The target is a type II toxin-antitoxin system RelE/ParE family toxin from an unclassified Zunongwangia.

Here is its sequence: MAFKILITTEAKVDIAEGVEWYEDKSAGLGEKFLQDLDLQLNYISRFPEHFQTRDTGFREIGLDKFPYVIVYVFKSNNVIILAVFNTYQDPTKKP

And here is our starting nanobody, numbered sequentially along the chain: QVQLQESGGGLVQAGGSLRLSCAGSGRFDGILILAWFRQAPGKEREFVSSIRWSGSSSVYRDSVKGRFTIARDNAANAVYLQMNSLKPEDTAVYYCAAFDRALRKSYWGQGTQVTVSS

This is the structural model for those sequences.
């Protein structure tokens, strides 16, 4: 059974910026970034509690091929995506 | 290192209001999200509300939407939770939390008790 994914406005902006950045580097790379993101969103929609921080607060899952992390919370059968951020200090660095 | 301290909790009658404050100290350079969580006796800690430290997006659990408002003051390293129309089920210890994207780490306050009597 899959839980509902709710993506916050700020997380949507994060995603759009990532797509634009990678597409700017190479045509089609933004699409591959989205495919990886969708894979992870699908996973946490089914297993939202598989990976968690020690204190049952913020939760994280990393993308498979890109140096990005999804930060979320899970409450009342909803997965709420709070942020999608680059794990490097400078997003111009290669993954 | 970030330190967080909550204040403003107390005893209030159902239908009343409280304003919680969370004062932060230390380096906030990596802080991405500030949030309120709460824990009622015998229950797991649960998400209440969050705000991006640099942005306008606020998030609320469904049961508090329209009653609670989160706000931030970046100059004071502070976050607030205005709680209106309080109900007995809002009784809990309320925790301020911050997520640091650079360290991939959460910081937590010690909590402030909110008790809503019928």
């Amino acid at each position: 059974m899959a839980f509902k994914i709710l993506i916050t406005t700020e997380a949507k902006v994060d995603i759009a910026e990532g797509v634009e950045w990678y597409e700017d580097k190479s045509a089609g790379l933004g699409e591959k970034f989205l495919q990886d993101l969708d894979l992870q969103l699908n996973y946490i929609s089914r297993f939202p509690e598989h990976f968690q921080t020690r204190d049952t607060g913020f939760r994280e899952i990393g993308l498979d091929k890109f140096p990005y992390v999804i930060v979320y919370v899970f409450k009342s059968n909803n997965v709420i995506i709070l942020a999608v951020f680059n794990t490097y200090q400078d997003p111009t660095k290669k993954p | 290192q970030v330190q967080l301290q909550e204040s403003g909790g107390g005893l209030v009658q159902a239908g009343g209001s409280l304003r919680l404050s969370c004062a932060g100290s230390g380096r906030f350079d990596g802080i991405l999200i500030l949030a309120w969580f709460r824990q009622a006796p015998g229950k797991e800690r649960e998400f209440v509300s969050s705000i991006r430290w640099s942005g306008s997006s606020s998030v609320y659990r469904d049961s508090v939407k329209g009653r609670f408002t989160i706000a931030r003051d970046n100059a004071a390293n502070a976050v607030y939770l205005q709680m209106n129309s309080l109900k007995p089920e809002d009784t809990a210890v309320y925790y301020c939390a911050a997520f640091d994207r650079a360290l991939r780490k959460s910081y937590w306050g010690q909590g402030t008790q909110v008790t809503v009597s019928s």

Every structure and binding outcome we discuss is computed, and none has been measured.

## Round 1: S57T, F99Y and R101L

We begin with binder S57 in CDR2, which touches target E10, and two CDR3 residues. F99 lies against the target's F58, E60, V71 and F85, while R101 touches F85 and hydrogen-bonds to the N86 backbone.

Following S57T, F99Y and R101L, the nanobody is predicted to bind far more weakly. It has no reliable placement on the target, so we cannot single out a cause. The starting design remains our parent sequence, the one we build on.

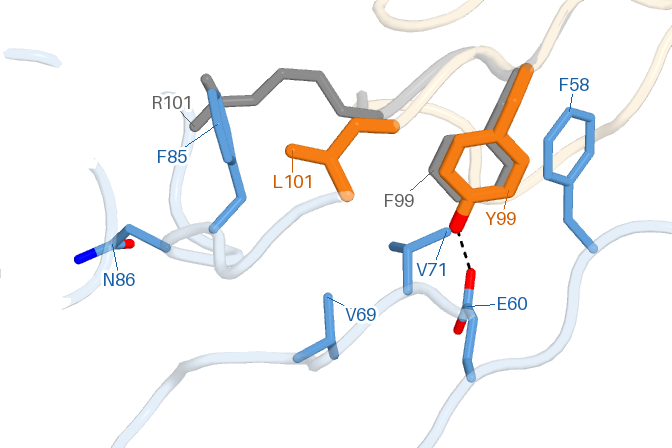
F99Y and R101L near target F58, E60, F85 and N86, with old side chains in gray, new ones in orange and target residues in blue. Only one of the repeated predictions is pictured each time, with dashes for its possible hydrogen bonds; the discussion ignores those that don't recur across predictions.

## Round 2: G55A and F99L

Binder G55 only grazes target E10, whereas F99 has its ring among target F58, V71 and F85.

Judged against the parent sequence, G55A with F99L gives greatly diminished predicted binding, and we drop both. No dependable complex emerges. Leucine may cover that hydrophobic patch less well than a ring, or CDR2 may need its flexible glycine.

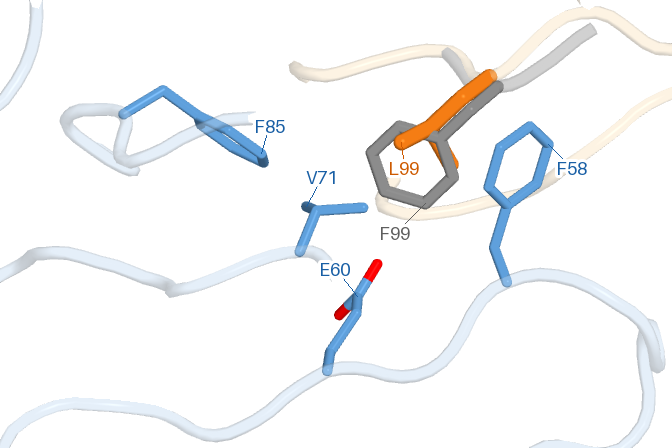
F99L beside target F58, E60, V71 and F85.

## Round 3: A97W

At the base of CDR3, binder A97 rests its methyl group on target F58.

A97W is expected to leave the nanobody binding much less tightly, so alanine stays. We have no trustworthy structure to inspect, but tryptophan probably needs more room than this spot offers.

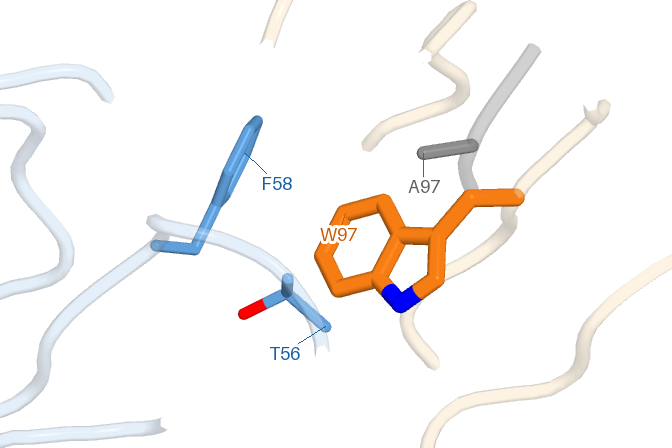
A97W beside target T56 and F58.

## Round 4: S50D and S106A

These binder serines make only glancing contact, S50 in CDR2 with target L82 and S106 in CDR3 with target F58.

If we introduce S50D and S106A, the target is predicted to find a far looser partner, and we keep neither. The binding geometry becomes uncertain. Burying a charge beside leucine could be costly, though we cannot separate that from removing the hydroxyl at 106.

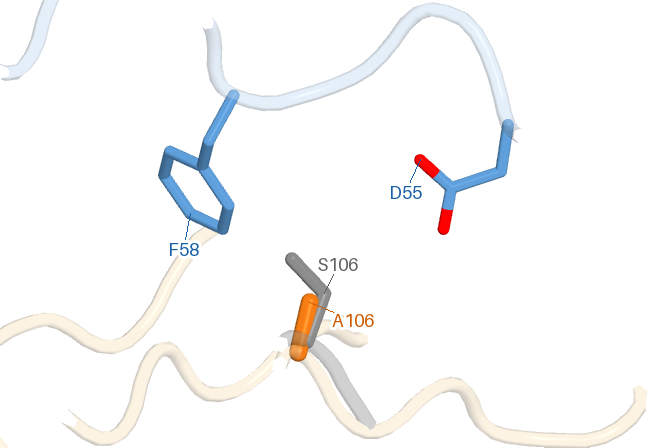
S106A near target D55 and F58, with the variant superimposed on the earlier design's pose.

## Round 5: A35K

Now to CDR1, where binder A35 also sits against target F58.

With A35K, the modelled hold on the target loosens sharply, and the parent sequence stands. There is no convincing bound arrangement. A long, charged lysine seems poorly suited to a snug, hydrophobic site.

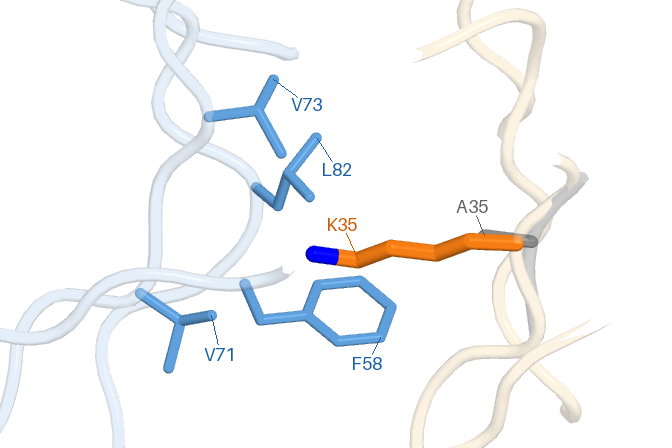
A35K near target F58, V71, V73 and L82, with the variant superimposed on the earlier design's pose.

## Round 6: S54R, F99Y and R101A

Binder S54 in CDR2 has no consistent partner. Recall that F99 touches target F58, E60, V71 and F85, and R101 touches target F85 and N86.

Following S54R, F99Y and R101A, the nanobody is predicted to bind more strongly, and this becomes our parent sequence.

Binder R54 reaches target T92 and hydrogen-bonds to its backbone. Y99 preserves the ring's contacts and adds a hydrogen bond to target E60. A101 gives up the N86 bond but nestles against target F85 and P91, while binder L32 slips off target A83. Any of the three mutations could be helping. Notice that F99Y also appeared in round 1, which suggests the trouble there involved its companions.

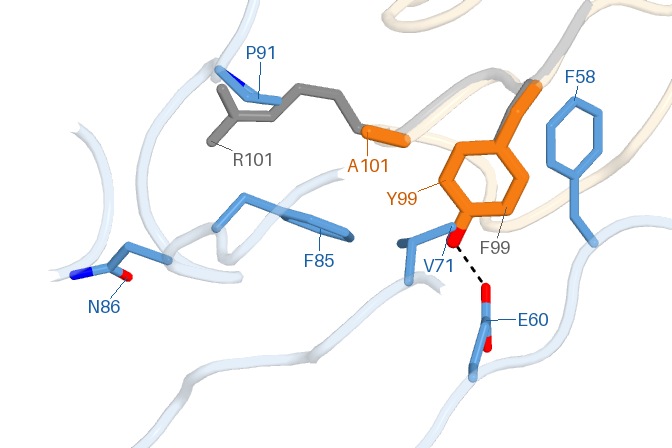
F99Y and R101A among target F58, E60, V71, F85, N86 and P91.

## Round 7: S106Q

In this parent sequence, binder S106 hydrogen-bonds to target D55.

Compared with that design, S106Q confers improved predicted binding, and we carry it forward. Glutamine trades the D55 bond for one to the target's F58 backbone and also lies against that residue. Binder F37 picks up target V73 as well. The longer side chain probably helps by combining packing with a well-placed polar tip.

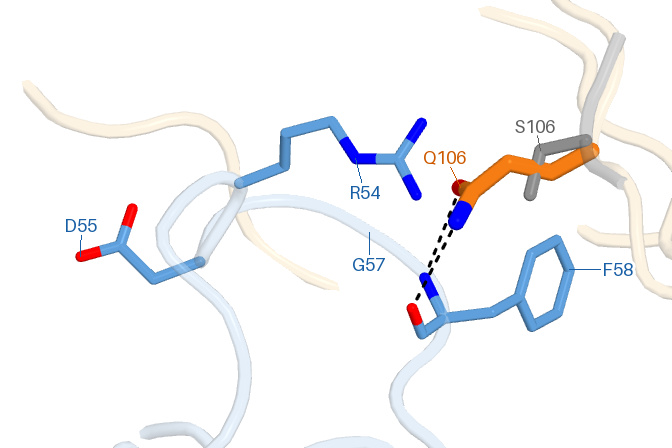
Binder S106Q near target R54, D55, G57 and F58.

## Round 8: D29R, L32W and R52K

In CDR1, binder D29 makes a backbone hydrogen bond with target T92, and L32 currently touches target A83 and P91. In CDR2, R52 contacts target E10 and A83, forms a salt bridge with D14 and hydrogen-bonds to the L82 backbone.

Together, D29R, L32W and R52K are expected to leave the nanobody binding far less tightly, so we discard them. Its position on the target is unresolved. Lysine may be unable to reproduce arginine's spread of hydrogen bonds, but the charge reversal or the bulky tryptophan could also be responsible.

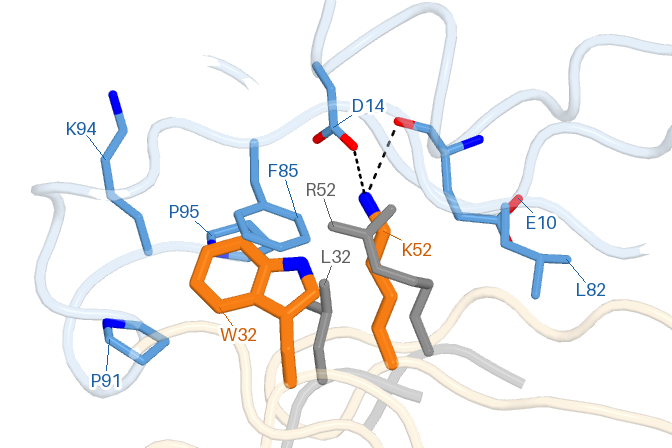
R52K and L32W with target E10, D14, L82, F85 and P91.

## Round 9: S57I

We return to binder S57, which leans on target E10.

If S57I goes in, the target is predicted to find an essentially unchanged partner, and the parent sequence keeps serine. Isoleucine touches target T9 as well as E10, and binder R52 gains a salt bridge to E10. So extra contacts need not add up to a better design.

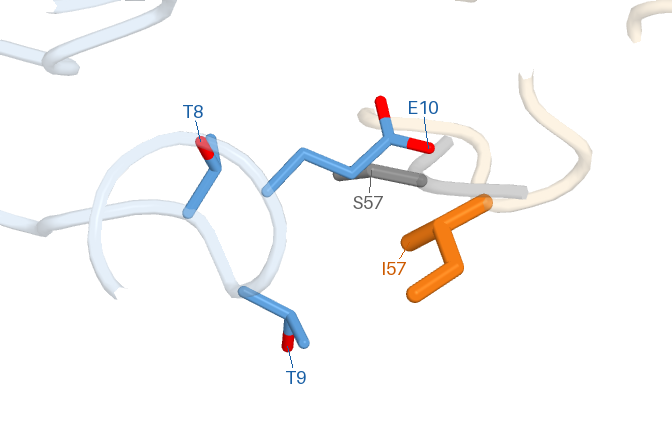
S57I beside target T8, T9 and E10.

## Round 10: I31S and R54S

Binder I31 in CDR1 just brushes target T92, while binder R54 rests on it and bonds to its backbone.

With I31S and R54S, the computed hold loosens greatly, and neither is kept. S31 only skims target F85, and S54 has no stable contact. Binder I33 and R52 gain some packing, but F37, A97 and Y99 lose target V73, F58 and F85, respectively. Releasing T92 may unsettle the interface, as might removing isoleucine's bulk from CDR1.

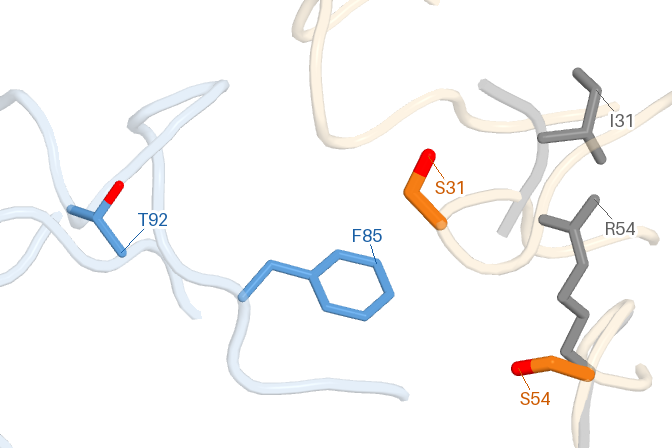
R54S and I31S with target F85 and T92.

## Round 11: R54S and Q106L

Both of these binder residues hydrogen-bond to target backbone, R54 at T92 and Q106 at F58.

Following R54S and Q106L, predicted binding is much weaker, so we retain the parent sequence. Leucine still touches F58, but both bonds disappear, along with packing elsewhere on target T8, V73 and K75. R54S has now featured in two large losses, which makes it a suspect, although we have not seen it alone.

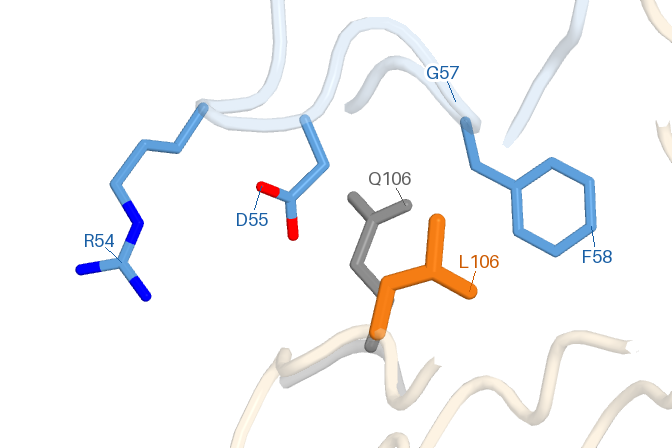
Binder Q106L near target R54, D55, G57 and F58.

## Round 12: A102R

Binder A102 in CDR3 makes no lasting contact with the target.

Judged against the parent sequence, A102R brings no real change in predicted binding, and we leave it out. Arginine does form a salt bridge with target D90. Perhaps that attraction only repays the cost of shedding water and ordering a flexible side chain.

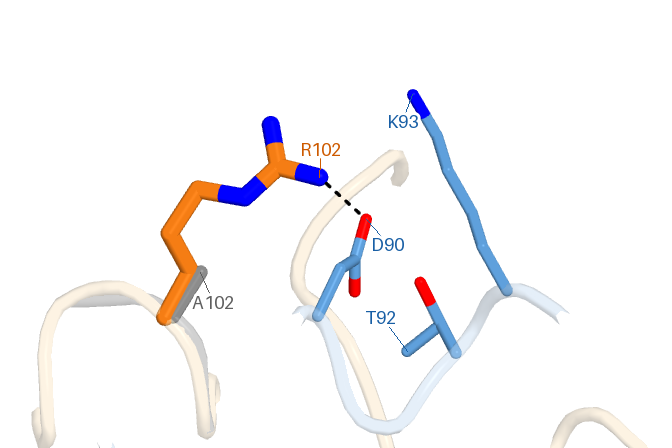
A102R near target D90, T92 and K93.

## Round 13: R52K, Y99E and R104K

Binder R52 pairs with target D14, and Y99 bonds to target E60 from the hydrophobic patch. R104 in CDR3 forms a salt bridge with that same E60 and touches target V69.

R52K, Y99E and R104K are expected to leave the nanobody binding far less tightly, and we set them aside. No credible complex is available. Glutamate at 99 removes the ring and would put negative charge beside E60, a plausible cause, though either lysine could contribute.

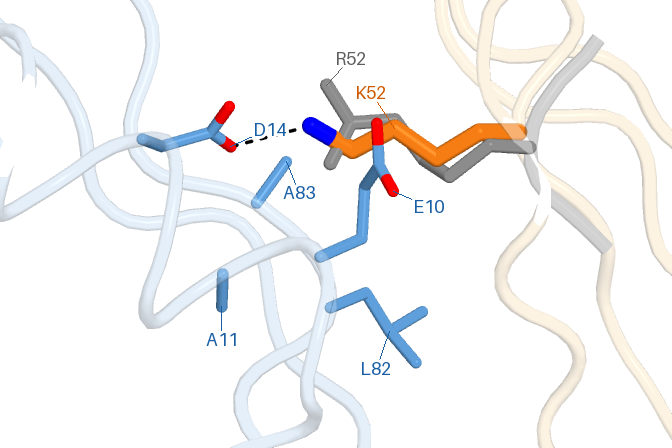
R52K among target E10, A11, D14, L82 and A83.

## Round 14: A101F

Binder A101 tucks against target F85 and P91.

If we build in A101F, the target is predicted to find a much looser partner, so alanine remains. The new ring touches target V69, F85, N86 and T87 but misses P91, and binder Y99 loses F85. Bulk here seems to disturb neighbouring packing. That fits with leucine appearing in round 1's loss and alanine replacing arginine in round 6's gain.

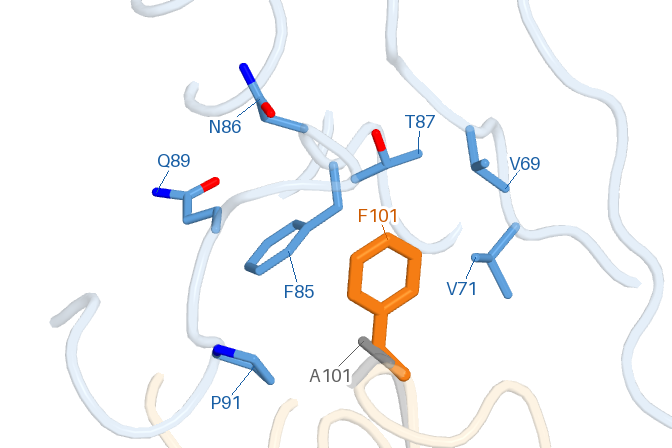
A101F among target V69, F85, N86, T87 and P91.

## Round 15: S57I and S58G

Binder S57 still touches target E10, and its CDR2 neighbour S58 has no regular target contact.

With S57I and S58G, the modelled hold tightens, and both enter the parent sequence. I57 touches target T9 and E10, just as in round 9, while G58 finds no partner. Since isoleucine alone made little difference, glycine appears to matter, by itself or in combination. The contacts do not explain why, though it may let the backbone relax.

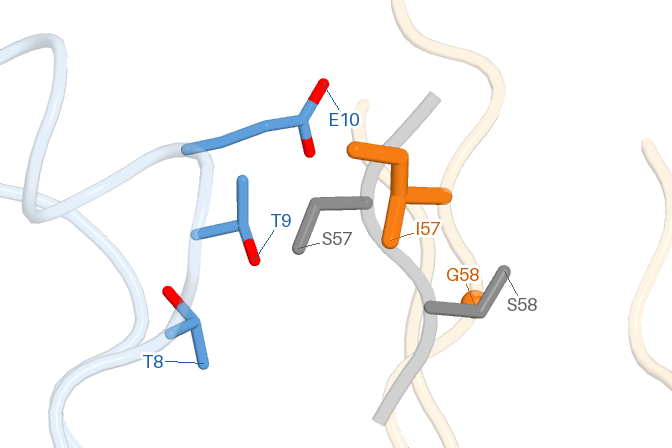
S57I and S58G beside target T8, T9 and E10.

## Round 16: D29E

Binder D29 uses its backbone to hydrogen-bond with target T92.

Following D29E, the nanobody is predicted to bind about as strongly as before, and we keep aspartate. Glutamate preserves both the bond and the charge, so its extra length probably matters little.

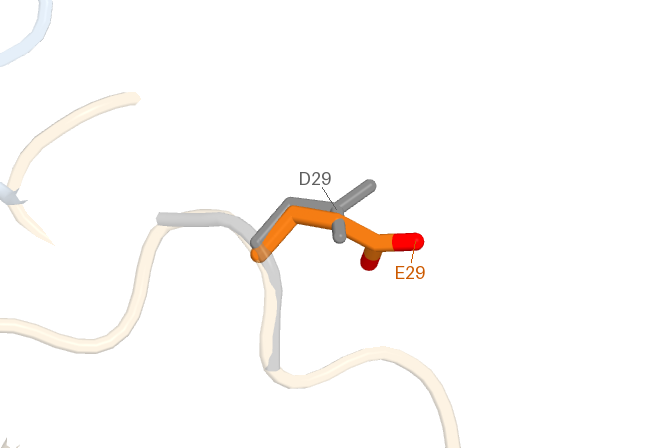
D29E, with no target residue near enough to be drawn.

## Round 17: F28M, W53R and R54Y

Neither binder F28 in CDR1 nor W53 in CDR2 consistently meets the target. Binder R54 bonds to the backbone of target T92.

Relative to the parent sequence, F28M, W53R and R54Y leave computed binding about the same, and we do not adopt them. M28 and R53 remain without steady partners, while Y54 lies against T92 without the hydrogen bond. Tyrosine's packing may compensate in a way that little serine cannot.

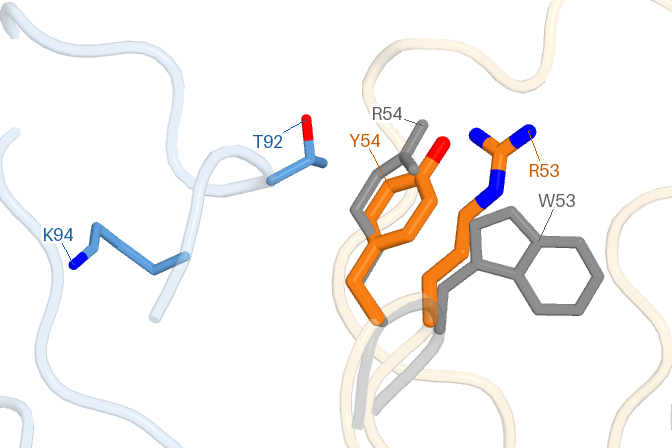
R54Y and W53R near target T92 and K94.

## Round 18: S56K

Binder S56 in CDR2 now has only marginal contact with target E10.

S56K is expected to leave the nanobody binding about as tightly, so serine stays. Lysine hardly engages E10 either, which is probably why the opposite charges bring no clear benefit.

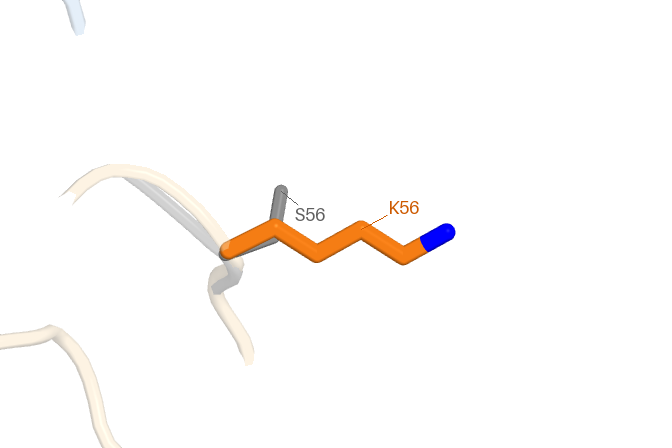
S56K, with no target residue close enough to appear.

## What the predictions favor

Our best design comes from round 15. It carries S54R, S57I, S58G, F99Y, R101A and S106Q, and is predicted to bind far better than the start, with a confidently modelled interface.

Here is its sequence: QVQLQESGGGLVQAGGSLRLSCAGSGRFDGILILAWFRQAPGKEREFVSSIRWRGSIGVYRDSVKGRFTIARDNAANAVYLQMNSLKPEDTAVYYCAAYDAALRKQYWGQGTQVTVSS

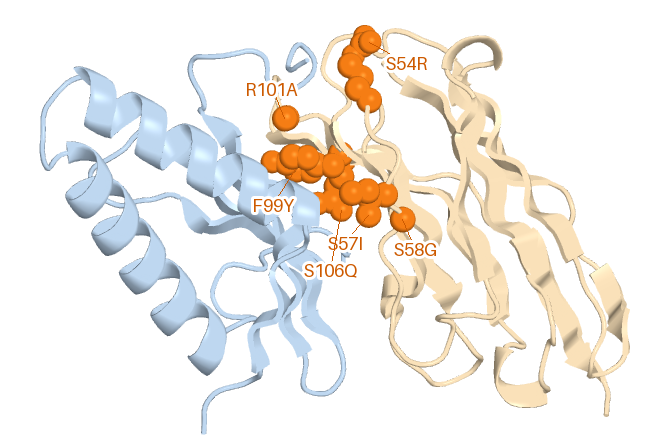
The whole final complex, with the target in pale blue, the binder in pale orange and side chains that differ from the start as orange spheres.

So what does this target want? The predictions favor close hydrophobic packing around its F58, supplied by binder I33, F37 and small alanines at 35 and 97, with framework F47 covering target V73 and I80. In CDR3, they favor an aromatic ring at 99, where tyrosine can join R104 in bonding to target E60, a small residue at 101, and glutamine at 106 to reach the target's F58 backbone.

In CDR2, they favor arginine at 52 facing target D14, a side chain at 54 long enough to reach target T92, and isoleucine at 57 paired with glycine at 58. Remember that the evidence for 52, 54, 58 and 99 comes from combined mutations.

They argue against bulk at binder positions 97 and 101, lysine at 35 and, less certainly, acidic residues at 50 and 99. Extra positive charge at 56 or 102 earns little. The favored binder keeps its hydrophobic centre snug and adds hydrogen bonds around it without crowding.